# Minibinder variants against an immunoglobulin domain protein

The target is an immunoglobulin domain protein from Rhabditida.

Target sequence: MRLFLFFIILTGRTVVDSRGGRRGGKGKGKSNLQFAQVAEFSLIHTQLADNRSAHIVTGSHFSQTFRLGYKLIIICKAKGDPRPTIKWYKEGAELHPKHNIHYYEKPLNEGVLWSKLEIDPATMGDQGVYACVANNQHGVMAKNFKAEYTY

Starting minibinder sequence: DAEIDRIIAEVAELYPGRPGREAAARIHLRIRRNVLAYYAGDDSEEAKEIIRNIRRQMQQVLEEARRRQ

Computed backbone of the complex, before any changes:
Amino acid sequence: MRLFLFFIILTGRTVVDSRGGRRGGKGKGKSNLQFAQVAEFSLIHTQLADNRSAHIVTGSHFSQTFRLGYKLIIICKAKGDPRPTIKWYKEGAELHPKHNIHYYEKPLNEGVLWSKLEIDPATMGDQGVYACVANNQHGVMAKNFKAEYTY
Amino acid sequence: DAEIDRIIAEVAELYPGRPGREAAARIHLRIRRNVLAYYAGDDSEEAKEIIRNIRRQMQQVLEEARRRQ
């Protein structure tokens, strides 16, 4: 399958729905819709924008919930030739190892990198906007995730 | 926010000949745009501070791009 053609389509942003966000108040459902529309972004930085460019093939749902004191897990799987690197961000800043933040990655067949961000235990401060960025010499793709706690 | 989209567009024009750095800068600006979208309409002092910091960071990216031009 020509996955890069799908990602080229996915790099296009749909028109932002300006009608739904004002009348219903500022509920989570409207934030989810607007967030989903802008959660993924890709940019090709070579002229050849086929299946070689780094792209995210699967990942956790863009809206994540976690229970306080339990794990917050976000997964990002990217493909490209050469195999992409993946870096994790929170609120625009690159995440670094901490006592409760662990990173796992596994190279898979066909130029795929599987990456997991694990926060254990997760606290109220771990709520917010995360991103994974998949990058190689042919392109870059990012996906945002919003993480919200529940009781 | 239209100002943020202008910054993203201006950064793209300021990195000619460095397409890898241009792509990286634009992706990180887009990540920050998504943070602003998440906090849109949130009037809490915490959200206001996050928004202020994000706007500052995006302006710094623009200033760095202007210097390298």

All structures here are predicted, and every verdict on binding is computed from them rather than measured.

## The second helix and the target's G92 loop

The first variant makes the replacement R32V in the starting design. Binder R32, on helix 2, rests against target loop residue G92 and hydrogen-bonds to its backbone. Where does R32V belong: stronger predicted binder, weaker, or no change?

Weaker, by a wide margin, so the starting design remains the parent, the best design so far. The variant has no reliable modelled position on the target. Valine cannot donate a side-chain hydrogen bond and suits helices less well than arginine, and either could matter.

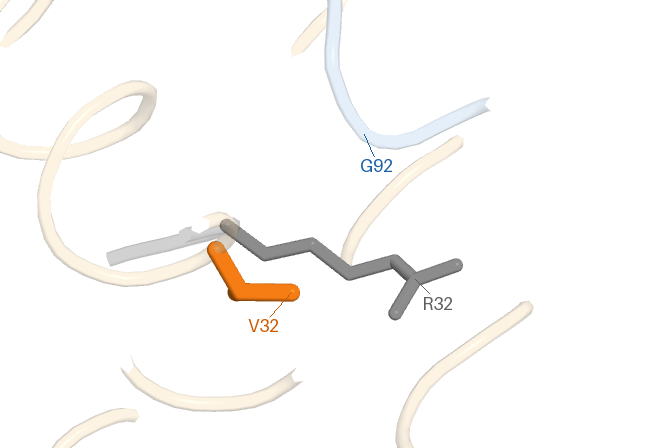
R32V beside target G92, overlaid on the parent's pose, with the old side chain gray, the new one orange and the target blue. Only one of the repeated predictions is pictured each time, with dashes for its possible hydrogen bonds; some don't hold up in repeat predictions, and the text doesn't count them.

Binder P19 has no lasting target contact, while N34 lies against target N144 and hydrogen-bonds to it. Gain, loss or no change in predicted binding from P19F with N34M?

Loss, and the binding geometry becomes uncertain. Methionine lacks the amide that bonds to N144, a plausible cause, although P19F may contribute.

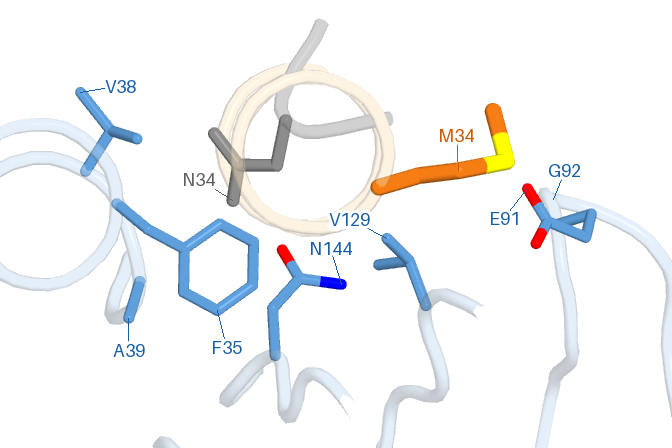
N34M overlaid on the parent's pose, with target V38, A39 and N144.

Binder Y38 touches target F35, V129 and K146 and hydrogen-bonds to E148. Does Y38F make this a weaker predicted binder?

Yes, a weaker one, with no dependable pose. Phenylalanine keeps the ring and removes only the hydroxyl, which suggests that the bond to target E148 matters.

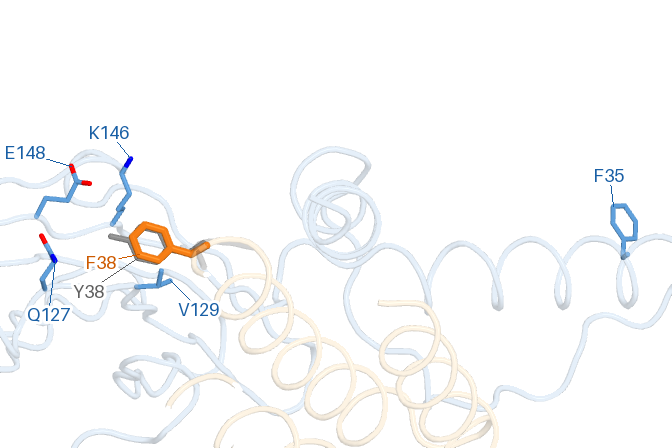
Y38F among target F35, V129, K146 and E148.

R32Q puts glutamine in place of the binder arginine that bonds to the backbone of target G92. Would you class the predicted binding as stronger, weaker or unchanged?

Much weaker, and the model cannot place the binder with confidence. Glutamine is polar and comfortable in a helix, yet it loses heavily, as valine does. Arginine's reach or positive charge is probably what both lack.

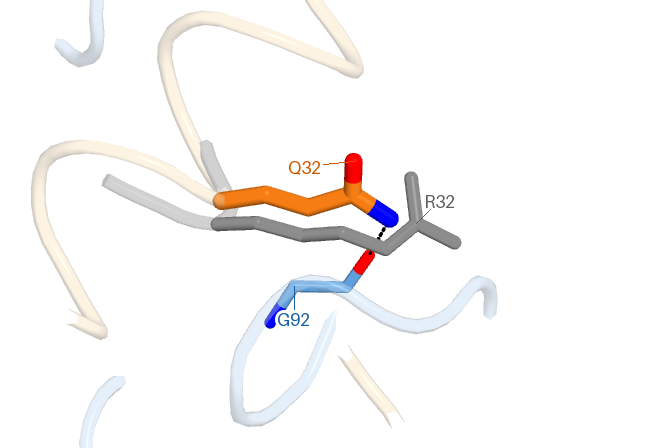
R32Q beside target G92.

## Along the target's strands

Binder I27 sits against target strand residues V133 and V140, while binder Y39 leans on target E91 and hydrogen-bonds to it. Is a gain, a loss or no change predicted from I27M with Y39H?

A loss, leaving no trustworthy pose. Flexible methionine may fit the valines less snugly, or the shorter histidine may miss E91, but the two effects cannot be separated.

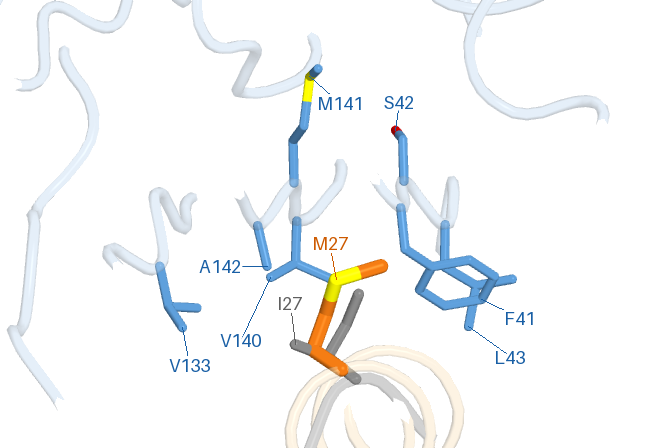
I27M overlaid on the parent's pose, with target V133, V140 and A142.

Binder A24 makes no consistent contact with the target. Would A24T be expected to weaken binding?

No, predicted binding is stronger, in fact, and this variant becomes the parent. T24 just grazes target N135 and V140. The binder also shifts, and its R32 loses both the hydrogen bond and the packing with target G92. These contacts do not readily explain the gain, but they show that a design can improve without that bond.

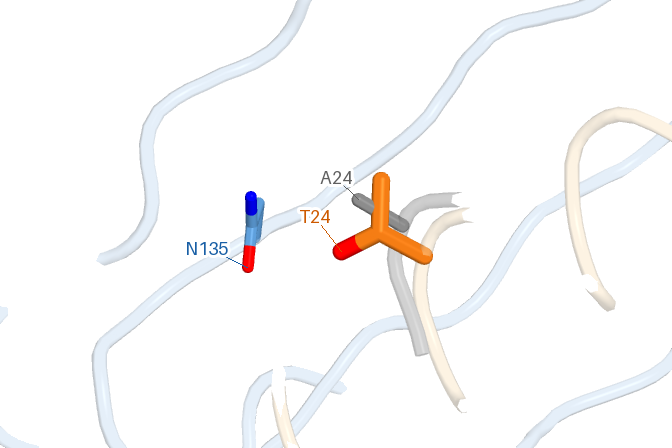
A24T beside target N135.

## Around target E91 and V129

Binder R26 has no regular partner on the target, whereas V35 nestles against target E91 and V129. Into which bin does R26H with V35I fall: stronger predicted binder, weaker, or no change?

Far weaker than the parent carrying T24, with no convincing placement. Isoleucine's extra carbon may crowd a tight site, though histidine at 26 could also unsettle the helix.

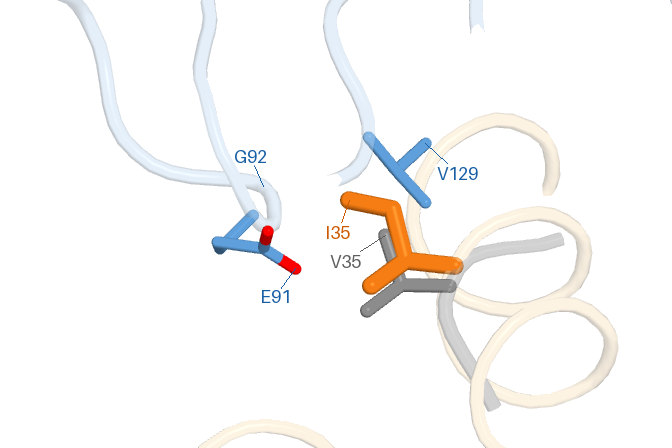
V35I overlaid on the parent's pose, with target E91, G92 and V129.

V35R and Y39H alter two binder residues that touch target E91, the first also meeting V129 and the second supplying a hydrogen bond. Gain, loss or no change in modelled binding?

A large loss, and the pose is unresolved. Arginine might seem a natural partner for glutamate, but it may be too bulky and polar beside target V129. Y39H could be responsible as well.

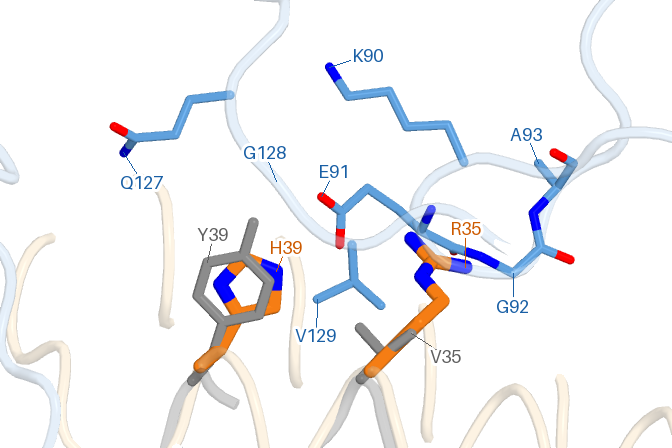
V35R and Y39H overlaid on the parent's pose, with target E91, Q127 and V129.

P19I changes a binder position with no steady partner, and Y39P replaces the tyrosine bonded to target E91. Does the pair weaken predicted binding?

Yes, greatly, and no clear docking arrangement emerges. Proline offers neither tyrosine's aromatic ring nor its hydroxyl and may distort the end of helix 2. The share due to P19I is unknown.

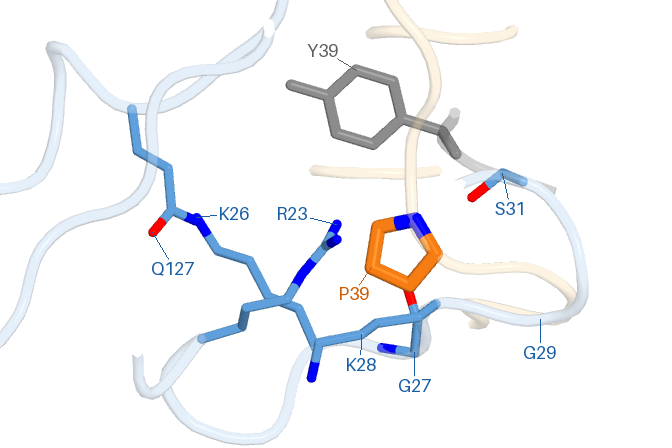
Y39P overlaid on the parent's pose, with target K26, S31 and Q127.

Y39R alone exchanges the binder tyrosine that lies on target E91 for a positively charged residue. Is the predicted result a stronger binder, a weaker one, or no change?

A much weaker one, without a credible pose. This variant isolates position 39 and suggests that an opposite charge near E91 cannot substitute for tyrosine's shape and hydrogen-bond geometry.

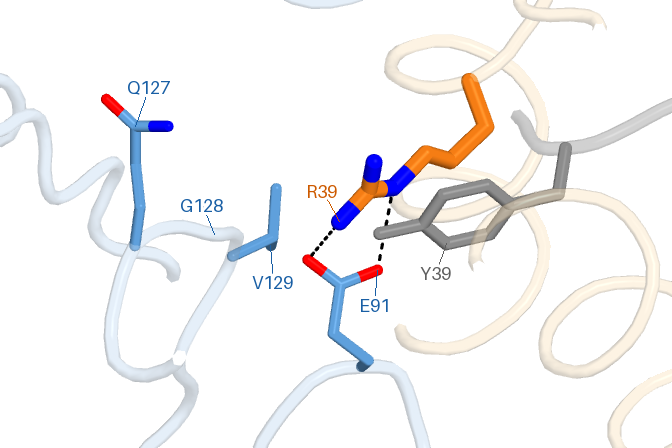
Y39R with target E91, Q127, G128 and V129.

## Near target N144 and E148

In the current parent, binder N34 touches target N144 and hydrogen-bonds both to it and to the backbone of target V38. Should we expect a gain, a loss or no change from N34W?

A large predicted loss, with the binder's position left in doubt. Tryptophan probably cannot reproduce the small amide's hydrogen bonds. That reading also fits the earlier variant containing N34M, another larger, less polar residue.

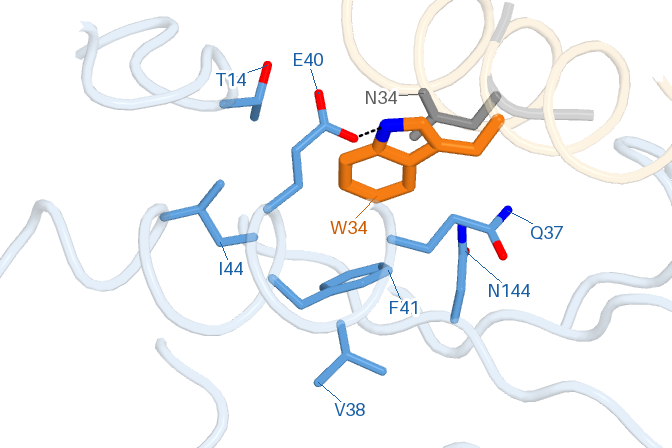
N34W with target V38, E40, F41 and N144.

Binder Y38 now contacts target V129 and K146 and bonds to E148, while binder loop residue D42 touches target K26. Do Y38N and D42L together make a weaker predicted binder?

Yes, far weaker, and the modelled complex is unreliable. Asparagine is probably too short to span V129 and E148. Leucine also removes a negative charge near a lysine, so either replacement could be costly.

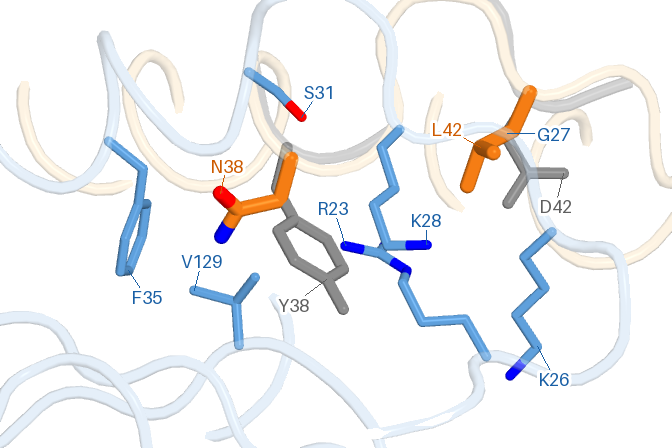
Y38N and D42L overlaid on the parent's pose, with target K26, F35 and V129.

P19Y adds an aromatic ring where the binder has no persistent contact, and Y38K replaces the tyrosine that meets target V129, K146 and E148. How would you sort the pair: stronger, weaker or unchanged in predicted binding?

Much weaker, with no settled pose. Lysine could in principle pair with E148, but it lacks the flat ring and may be repelled by K146. The effect of P19Y is not isolated.

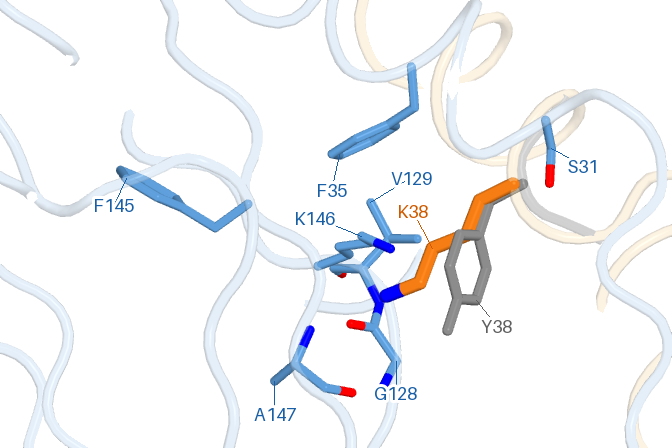
Y38K overlaid on the parent's pose, with target F35, V129 and K146.

## From target Y89 to the H138 loop

Binder H28 lies against target Y89, and binder V35 against target E91 and V129. Gain, loss or no change in computed binding from H28F with V35T?

A large loss, and the binder cannot be placed reliably. Threonine is close to valine in size but brings a hydroxyl beside V129, while phenylalanine removes histidine's polar nitrogens. Either shift in polarity might be the cause.

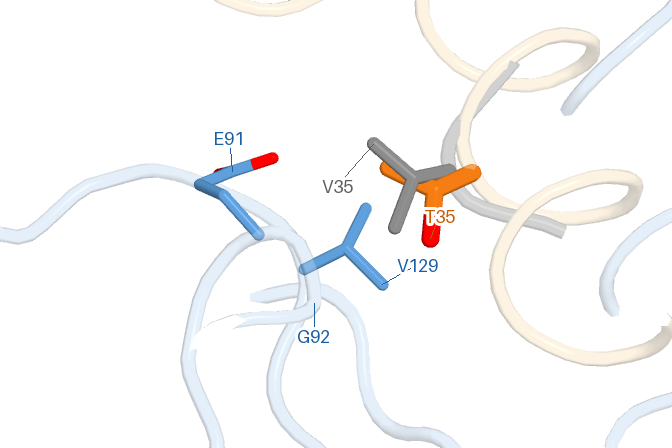
V35T overlaid on the parent's pose, with target E91, G92 and V129.

Binder G20, near the start of helix 2, has no stable target contact, and I54 on helix 3 only brushes target E91 and G92. Is G20I with I54V predicted to weaken binding?

No, predicted binding is far stronger, and both replacements join T24 in the parent. I20 packs against target H138, while V54 only skims E91. Binder R32 regains its hydrogen bond to the backbone of target G92, and binder I27 loses contact with target V133. Isoleucine plausibly adds buried surface and steadies the helix relative to glycine, although I54V may share the credit.

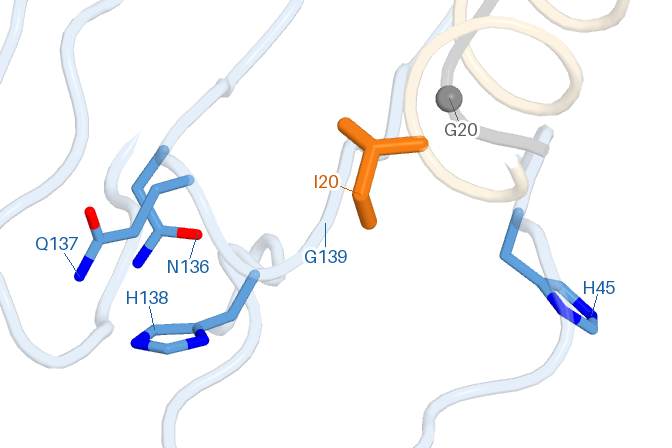
G20I with target H45, Q137 and H138.

## The middle and end of the second helix

Binder T24 now lightly touches target V140, while binder R30 forms a salt bridge with target E40 and rests on I44. Does T24Q with R30L give a stronger predicted binder, a weaker one, or no change?

A stronger one, and both replacements are carried forward. Q24 hydrogen-bonds to target N135, whereas L30 has no sustained target contact. Binder I27 gains packing against target A142, and binder R32 against target G92. Glutamine's longer reach may outweigh the lost salt bridge, or leucine may help the helix settle; neither replacement is tested alone.

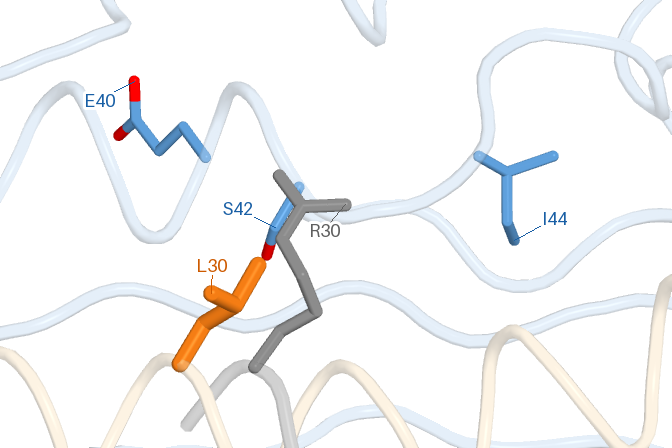
R30L with target E40, S42 and I44.

In this parent, binder Y38 rests on target V129, bonds to E148 and makes a backbone hydrogen bond to target R19. Binder Y39 still touches and bonds to target E91. Gain, loss or no change in predicted binding from Y38W with Y39H?

A large loss, with no well-defined pose, so the parent stands. Both new residues are aromatic but neither has a hydroxyl, which suggests that rings alone are not enough for this pair of positions.

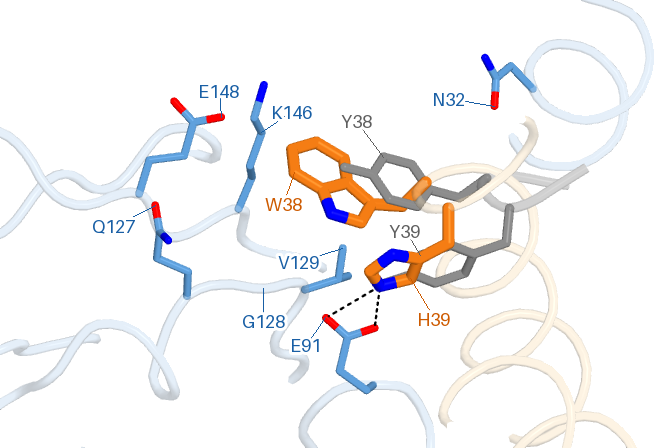
Y38W and Y39H with target E91, V129, K146 and E148.

## The whole interface

The best design carries G20I, A24Q (by way of T24), R30L and I54V. It is predicted to bind far better than the starting design, and its interface is modelled with confidence.

Its sequence: DAEIDRIIAEVAELYPGRPIREAQARIHLLIRRNVLAYYAGDDSEEAKEIIRNVRRQMQQVLEEARRRQ

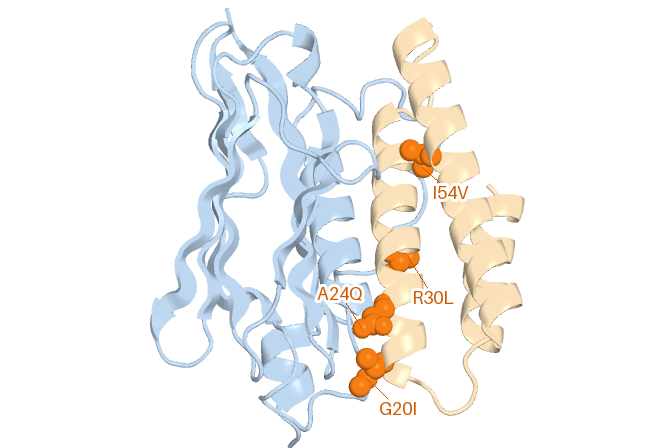
The whole complex, with the target pale blue, the binder pale orange and side chains that differ from the start as orange spheres.

The predictions favor a binder that lays helix 2 across the target's strands with a row of aliphatic side chains. Binder I27 meets target V140, M141 and A142, I31 meets A131 and A142, and V35 meets E91 and V129. Around this row, binder H28 rests on target Y89, A23 on I44, and I50, from helix 3, on E91.

Polar side chains of suitable length complete the interface: arginine at binder position 32 for the backbone of target G92, asparagine at 34 for N144, and tyrosines at 38 and 39 for E148 and E91. Single replacements at each of these four positions lower predicted binding. The best design also has a hydrophobic residue at 20 against target Q137 and H138 and a glutamine at 24 reaching N135, though each arrives with a second replacement. A salt bridge to target E40 appears dispensable.

The predictions argue against shortening binder R32, putting a bulky hydrophobic residue at 34, or exchanging either interface tyrosine, even for another ring or a seemingly complementary charge. They also favor keeping position 35 small and nonpolar, with less certainty, because every replacement there comes as part of a pair.